The target is the C-terminal domain-containing protein of an alpha-1,4-glucan:maltose-1-phosphate maltosyltransferase from Streptomyces, and the sequence here may cover just one domain. The site spans several beta strands and their neighboring loops, with exposed backbone, aromatic side chains and charged patches.

Target sequence: MRDLHFHHADKDEVIVYSKRSGSNTVLVVANLDPHHTQEATVSLDMPQLGLDWHESVPVCDLLTGETYHWGRANYVRLEPGRRPAHVFSVLRPSTPQIGGSPTT

The binder is an antibody Fv, which starts as: VH: QVQLQESGPGLVKPSETLSLTCTVSGGSRDGYRGSWIRQPPGKGLEWIGYIDSVGNTKYNPSLKSRVTISVDTAKNQFSLNLNSVTAADTAVYYCARAQAPAGGGGTATIALAVWGQGTPVTVSS VL: DIVMTQSPLSLPVTPGEPASMSCRSSQSVETSNGLVFLDWYLQKPGQSPQLLIYLLDIRASGVSDRFSGSGSGTNFTLKISRVEAEDVGVYYCMQSAGTPYTFGPGTKVDIK

Folding the sequences together gives this model.
């Protein structure tokens, strides 16, 4: 089974988890409230992602193609009808880019 | 740079409502918890509450029956109303906020990264 | 409410020497995954508080590397490796692990 890890959000309605399979890491951030937009601080267990606590790394949203820089504490805004979740690919510093140019 | 400035009356009579506004300027940073903090003369800091960009609030239970924090996103402002004030509410009032990336995603400073200069409020009959 | 305490309440310092101060919480300020929501602020005389350290040990933008934060459980420490005259003021710890957010009473740092 792939590594499944839960991370922290400071809103009860927001769930954060990651799955690792080899060098691939996917990070999911989801608003579980079907009726209300949630803003939250997402705090990552960086070692469980194979990252140092002081790193900031690119994450690519697989649903939109947008790229963000994430560290151990991050801001999200999740609207039920528009963007209820992020599904990120975590782009590690030592991993070569495959395909198109990253956005930083 | 994001800048915060408090405004409002410096003198309020007992039993009346204290109304303050925090104006955010110098950056288009949005989507963030705007907090109010107060400091009575010669004393420490007390967190009053916050409001986020969608209007969700959290208040210090010691004040929650008297406190309302609101946001006006069109004016880049958030406001504090404190009802039924007494001399115990005499303090310097600060607004503060953390910074978030534009577009609603990415690394943020969670703590109170940017503070206003503070506005003294005296409650006196 | 999580009660924050600080010691010493008054800390006389000599420029050029190290200084250290403590903050203690009445209960854990860690998330379930071990992230510590403990911040430090400095209020210089006549000024607003300014953020020094957040999430236990991250220096805020523009803060000198003379400042460092550390700790675990309910015990936290702010260190200044080499005190300068401009470091005078009151140092507050704050927890943001749960609402209401709460500050310690402050450690007043003065030149001897």
């Amino acid at each position: 089974m792939r590594d499944l890890h839960f991370h922290h959000a400071d809103k009860d309605e927001v769930i954060v988890y990651s799955k690792r399979s080899g060098s691939n890491t996917v990070l999911v951030v989801a608003n579980l409230d079907p009726h209300h937009t949630q803003e939250a601080t997402v705090s990552l267990d960086m070692p469980q992602l194979g990252l140092d606590w002081h790193e900031s790394v690119p994450v690519c949203d697989l649903l939109t193609g947008e790229t963000y820089h994430w560290g151990r504490a991050n801001y999200v805004r999740l609207e039920p009808g528009r963007r209820p979740a992020h599904v990120f690919s975590v782009l590690r510093p030592s991993t070569p880019q495959i395909g198109g140019s990253p956005t930083t | 740079q994001v800048q915060l400035q408090e405004s409002g009356p410096g003198l309020v009579k007992p039993s009346e409502t204290l109304s303050l506004t925090c104006t955010v300027s110098g950056g288009s940073r949005d989507g963030y918890r705007g907090s109010w903090i107060r400091q009575p003369p010669g004393k420490g800091l007390e967190w009053i509450g916050y409001i986020d960009s969608v209007g969700n609030t959290k208040y210090n239970p010691s004040l929650k029956s008297r406190v309302t924090i609101s946001v006006d996103t069109a004016k880049n402002q958030f406001s504090l109303n404190l009802n039924s004030v007494t001399a115990a509410d005499t303090a310097v009032y600060y607004c503060a906020r953390a910074q978030a990336p534009a577009g609603g995603g990415g690394t943020a400073t969670i703590a109170l990264a940017v503070w206003g200069q503070g506005t003294p409020v005296t409650v006196s009959s | 409410d999580i009660v924050m305490t600080q010691s010493p309440l008054s800390l006389p310092v000599t420029p050029g020497e190290p200084a250290s101060m403590s903050c203690r919480s009445s209960q854990s300020v860690e998330t379930s995954n071990g992230l510590v929501f403990l911040d430090w602020y400095l209020q210089k005389p006549g000024q607003s508080p300014q953020l020094l350290i957040y999430l236990l040990d991250i220096r805020a933008s523009g803060v000198s590397d003379r400042f460092s934060g550390s700790g675990s459980g309910t015990n936290f420490t702010l260190k200044i490796s080499r005190v300068e005259a401009e470091d005078v003021g009151v140092y507050y710890c704050m927890q943001s692990a749960g609402t209401p957010y709460t500050f310690g009473p402050g450690t007043k740092v003065d030149i001897k």

HC and LC mark the binder's heavy and light chain residues, numbered sequentially along each chain rather than by an antibody scheme. Residues without a prefix belong to the target. All structures and outcomes here are computed predictions, and none has been tested at the bench.

In the starting model, CDR-H3 pairs its backbone with H69, A73, Y75 and R77, while HC Y32, HC A100, HC P101 and HC A108 gather around the Y75 ring. HC R33 and HC D52 form salt bridges with D10 and K11, respectively, and the light chain surrounds R72. Each round is made from, and compared with, the best design so far, which I call the reference.

Round 1 combines HC R33Y, HC G106A and LC D57E, and computed binding goes down sharply. In the reference, these positions supply the D10 salt bridge, a backbone hydrogen bond with Y75 and the R72 salt bridge. The variant cannot be placed reliably, so its contacts are unknown. Losing a charge, crowding a paired backbone or lengthening an acid could each contribute.

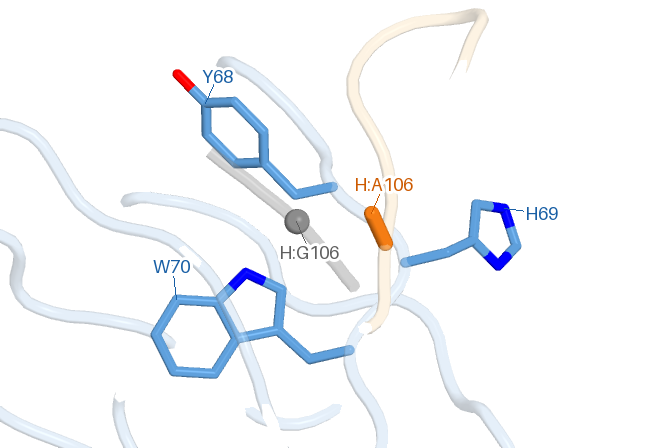
HC G106A near Y68, H69 and W70, with the old side chain in gray, the new one in orange and target residues in blue. These views use one predicted model apiece and draw its polar contacts as dashes; the text goes by what most predictions agree on, which may be fewer bonds.

Round 2 tries HC D52T, HC G103E and LC F37N, a set predicted to be very damaging. Threonine cannot keep the salt bridge from HC D52 to K11. The other two original residues make only glancing contact, HC G103 with Y68 and R83, and LC F37 with H8 and S43. No dependable complex emerges to show which change matters most.

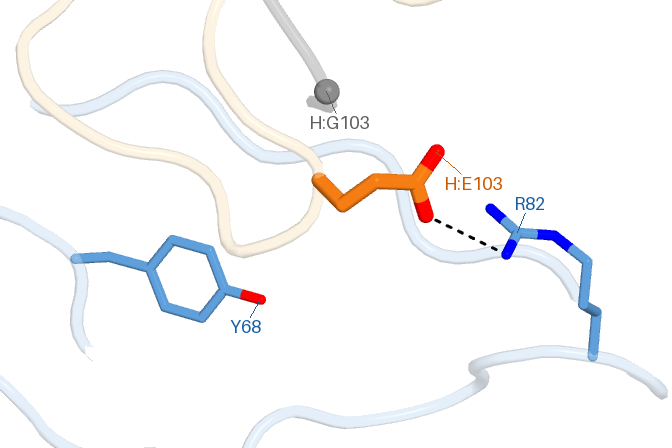
HC G103E beside Y68 and R82.

In round 3, HC A108M alone sends computed binding down. Methionine keeps alanine's backbone bond with A73 and its contact with Y75, and also reaches N74. Next door, however, HC G106 loses its backbone bond with Y75 and HC T107 its hydrogen bond to N74. The longer side chain probably nudges the loop away from the strand.

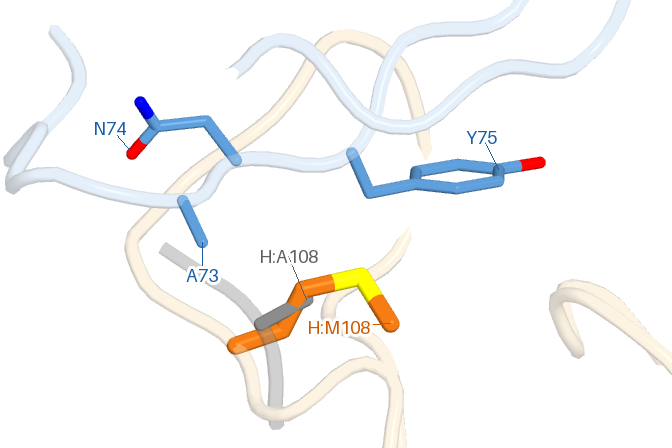
HC A108M with A73, N74 and Y75.

Round 4 makes LC F37W, which is predicted to be damaging. Where phenylalanine only skims H8 and S43, tryptophan rests against T41, but LC T31 comes away from H8. Making room for the larger ring may shift CDR-L1.

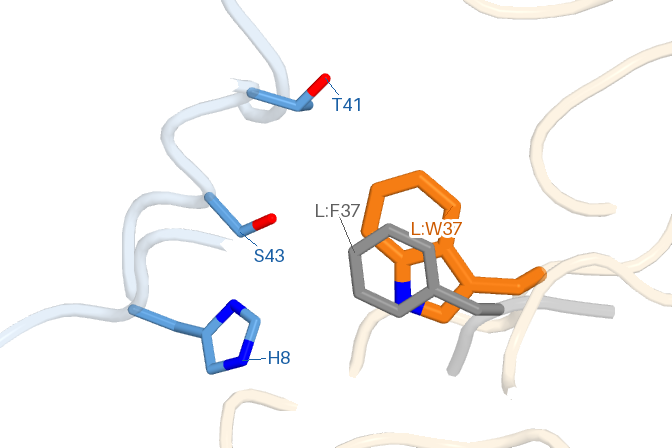
LC F37W near H8, T41 and S43.

With LC L35Y in round 5, computed binding goes down. Tyrosine retains leucine's contacts with S43, W53 and R72, adds L44, and hydrogen bonds to the backbones of L44 and R72. Elsewhere, HC N56 gains a bond to the T37 backbone, while HC T107 loses its bonds to the backbones of H69 and G71. A substitution can look attractive locally and still unsettle another loop, which may be the cost here.

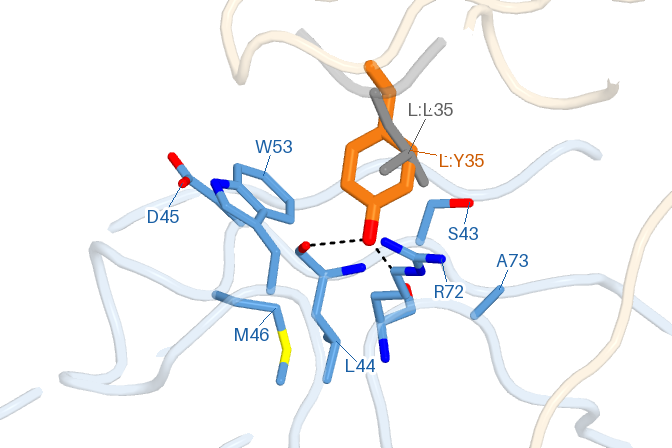
LC L35Y among S43, L44, W53 and R72.

Round 6 introduces HC Y32K, and the substitution is predicted to be damaging. Tyrosine lies against Y75, whereas lysine merely brushes E39. HC G105 picks up a backbone bond with Y75, and HC T107 lets go of N74. A flexible, charged side chain is probably a poor replacement for ring-to-ring packing.

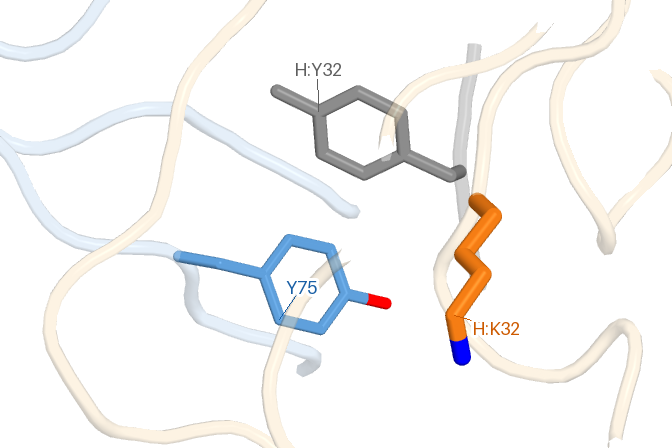
HC Y32K and Y75.

Round 7 brings together HC Y50F, HC V54E and LC F37L. Computed binding goes down a long way. In the reference, HC V54 sits against T37, HC Y50 grazes K11, and LC F37 has little contact. The variant has no trustworthy placement, so repulsion between the new glutamate and nearby E39 is only one possible explanation.

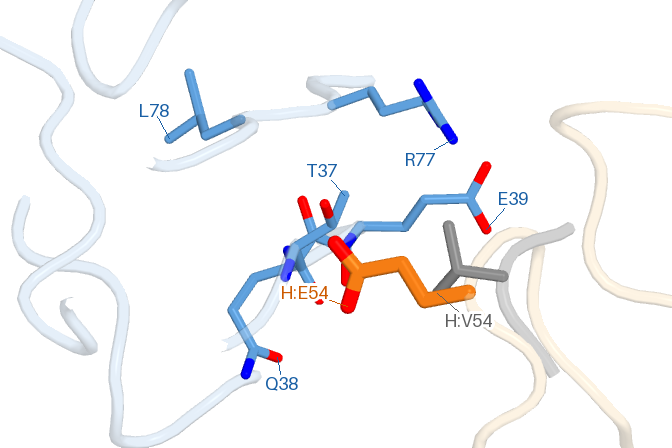
HC V54E laid onto the reference pose, with T37, Q38, E39 and R77.

In round 8, HC R33Q, HC G104R and LC L55N are together predicted to be damaging. Glutamine reduces the D10 salt bridge to a hydrogen bond. HC R104 leans on Y68 and lacks glycine's backbone bond with R77, while LC N55 trades packing against R72 for a bond through its own backbone. HC A108 gains contact with N74, but HC T107 loses its bonds to H69 and N74. Both the lost charge pair and an arginine placed near R77 are plausible liabilities.

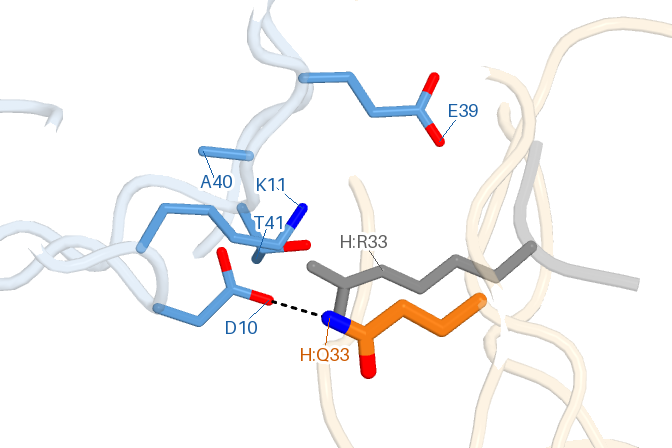
HC R33Q with D10, K11, E39 and T41.

Round 9 tests HC Y50R, HC V54A and LC L55N, and computed binding goes down steeply. The original residues lie by K11, T37 and R72, respectively. Arginine might repel K11, and the other two substitutions remove nonpolar surface, but the modelled complex is too uncertain to support either explanation.

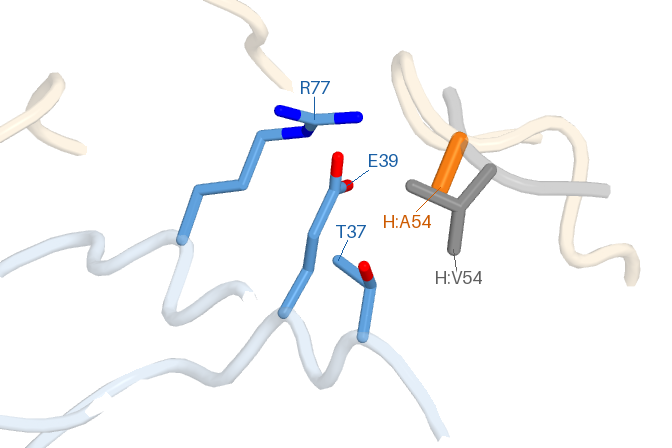
HC V54A near T37, E39 and R77.

Round 10 combines HC G105V, LC V29A and LC L55D, and computed binding goes up. HC G105 hardly reaches the nearby aromatics, but valine settles against Y68 and W70, a natural match for a nonpolar side chain. LC D55 replaces leucine's packing on R72 with a backbone hydrogen bond, and its charge may suit that neighborhood. LC position 29 has no consistent target contact before or after. LC L35 gains A73, while HC T107 loses its backbone pairing with H69 and its bond to N74, so such losses need not be decisive. No single substitution can take the credit, and all three enter the new reference.

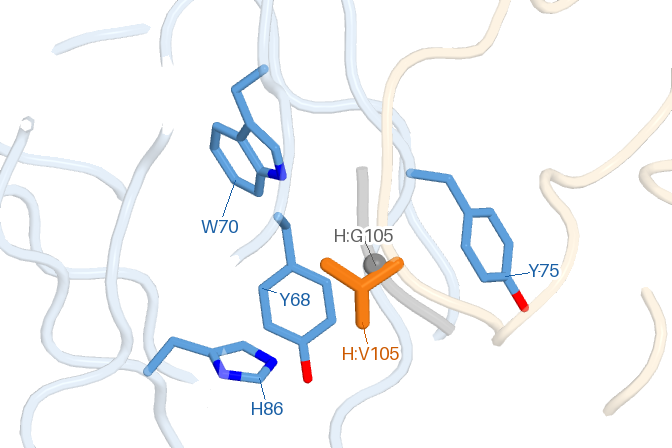
HC G105V with Y68, W70, Y75 and H86.

Round 11 makes LC G34E, LC D55S and LC D57L, which are predicted to be strongly damaging as a group. Glutamate makes fuller contact with W53 than glycine does, but serine loses the backbone bond to R72. Leucine only rests against H54, where the reference's LC D57 has both a hydrogen bond to H54 and a salt bridge with R72. LC L35 also loses A73. Removing both acids around R72 seems the likeliest cause.

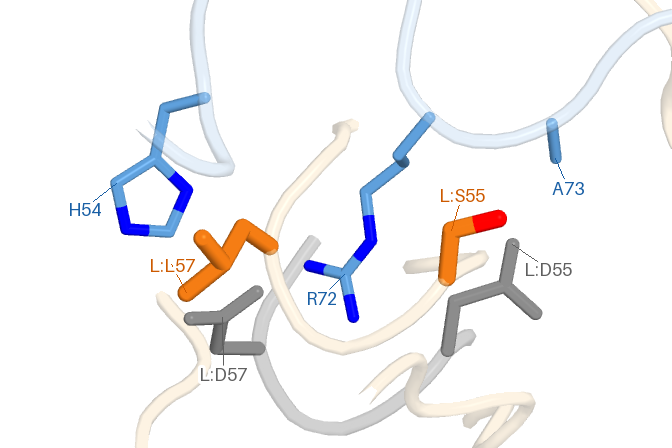
LC D57L and LC D55S with H54, R72 and A73.

For round 12, the substitutions are HC Y32I, LC D55Y and LC I58Q, and computed binding goes down heavily. In the current reference, HC Y32 touches E39 and Y75 and hydrogen bonds to the side chain and backbone of T41. Isoleucine keeps only Y75. Both light chain replacements hold on to R72, with tyrosine adding A73 and glutamine a bond to H54. HC N56 gains a bond to the T37 backbone, but HC S53 loses R77, LC L35 loses A73 and LC D57 loses H54. Losing HC Y32 is a reasonable suspect given round 6, though it is not isolated here.

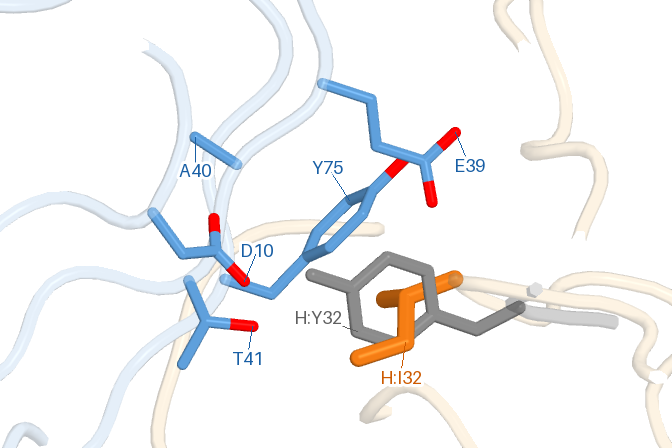
HC Y32I beside E39, A40, T41 and Y75.

Round 13 is the single substitution LC N33T, predicted to be advantageous. Asparagine hydrogen bonds to the S43 backbone and touches D45. Threonine gives up that bond and nestles among H7, H8, L44 and D45, suggesting that a compact, branched shape is worth more here than the polar contact. This variant becomes the reference.

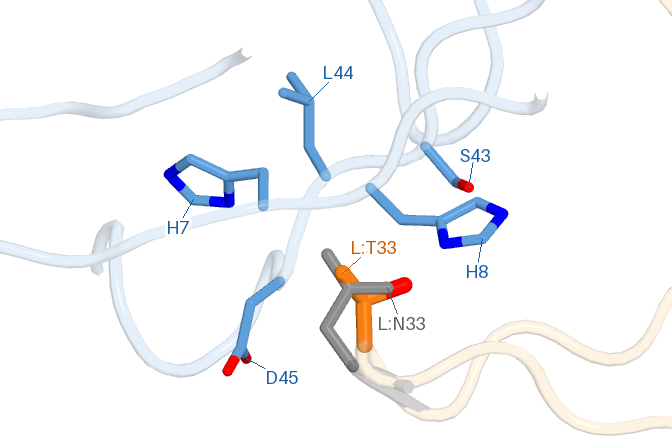
LC N33T among H7, H8, S43, L44 and D45.

Round 14 tries HC Y32L, HC D52N and LC F37R, and the combination is predicted to be severely damaging. Leucine lacks the hydroxyl that tyrosine can offer T41, and asparagine lacks the charge for the K11 salt bridge. Arginine replaces a ring that by now lies against S43 and A73. Any of these could matter, but the variant yields no reliable arrangement to inspect.

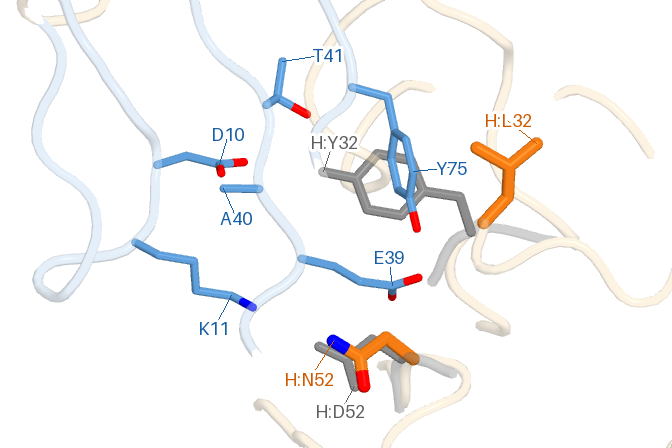
HC Y32L and HC D52N laid onto the reference pose, with K11, E39, T41 and Y75.

With HC G104E, HC T107I and HC I110N in round 15, computed binding goes up. In this reference, HC G104 only skirts Y75 and R77. Glutamate lies along R77, pairs with its backbone and forms salt bridges with R77 and R82, which may outweigh having E79 close by. HC T107, which here touches W70 and again pairs with the H69 backbone, gives way to an isoleucine packed against H69, W70 and G71. HC N110 keeps isoleucine's contact with T41 and adds hydrogen bonds to T41 and D10. In addition, HC V105 reaches H86 and F88, and HC V54 reaches E39. The three substitutions are carried forward together, with their separate contributions unknown.

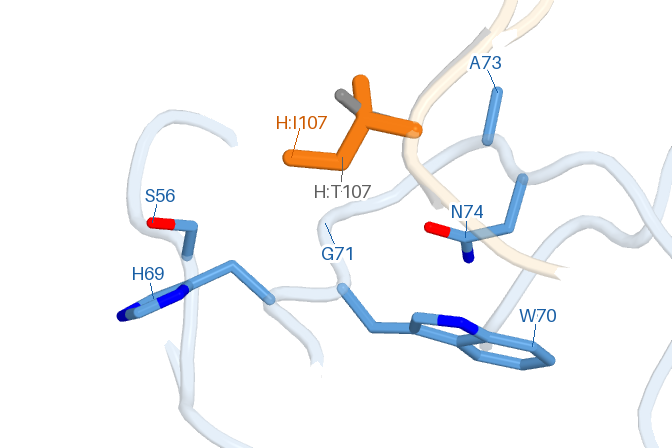
HC T107I near H69, W70, G71 and N74.

The best design overall is the round 15 variant, carrying HC G104E, HC G105V, HC T107I, HC I110N, LC V29A, LC N33T and LC L55D. Its computed binding is far above that of the start, and its interface is predicted with confidence.

Final sequence: VH: QVQLQESGPGLVKPSETLSLTCTVSGGSRDGYRGSWIRQPPGKGLEWIGYIDSVGNTKYNPSLKSRVTISVDTAKNQFSLNLNSVTAADTAVYYCARAQAPAGEVGIATNALAVWGQGTPVTVSS VL: DIVMTQSPLSLPVTPGEPASMSCRSSQSAETSTGLVFLDWYLQKPGQSPQLLIYDLDIRASGVSDRFSGSGSGTNFTLKISRVEAEDVGVYYCMQSAGTPYTFGPGTKVDIK

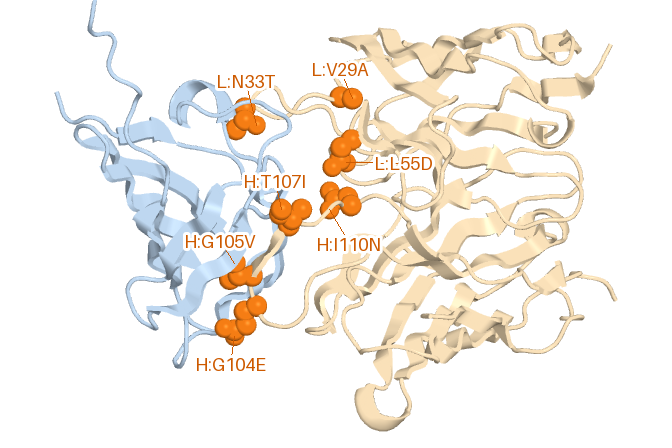
The whole final complex, with the target in pale blue, the binder in pale orange and side chains that differ from the start as orange spheres.

Against this target, the predictions favor a CDR-H3 that pairs its backbone with A73, Y75 and R77 and stays small at HC G106 and HC A108. Around that pairing, they favor an acid at HC 104 facing R77 and R82, branched nonpolar side chains at HC 105 and HC 107 around W70, and an amide at HC 110 for D10 and T41, although these preferences all come from combined substitutions. The best models also keep HC Y32 between Y75 and T41, along with the salt bridges from HC R33 to D10 and HC D52 to K11.

On the light chain, the predictions favor threonine at LC 33, leucine at LC 35, phenylalanine at LC 37, and aspartates at LC 55 and LC 57 beside R72. They argue against replacing HC Y32, stripping the target's charged residues of their partners, or adding bulk at HC 108, LC 35 or LC 37, where new local contacts come with losses elsewhere in the interface.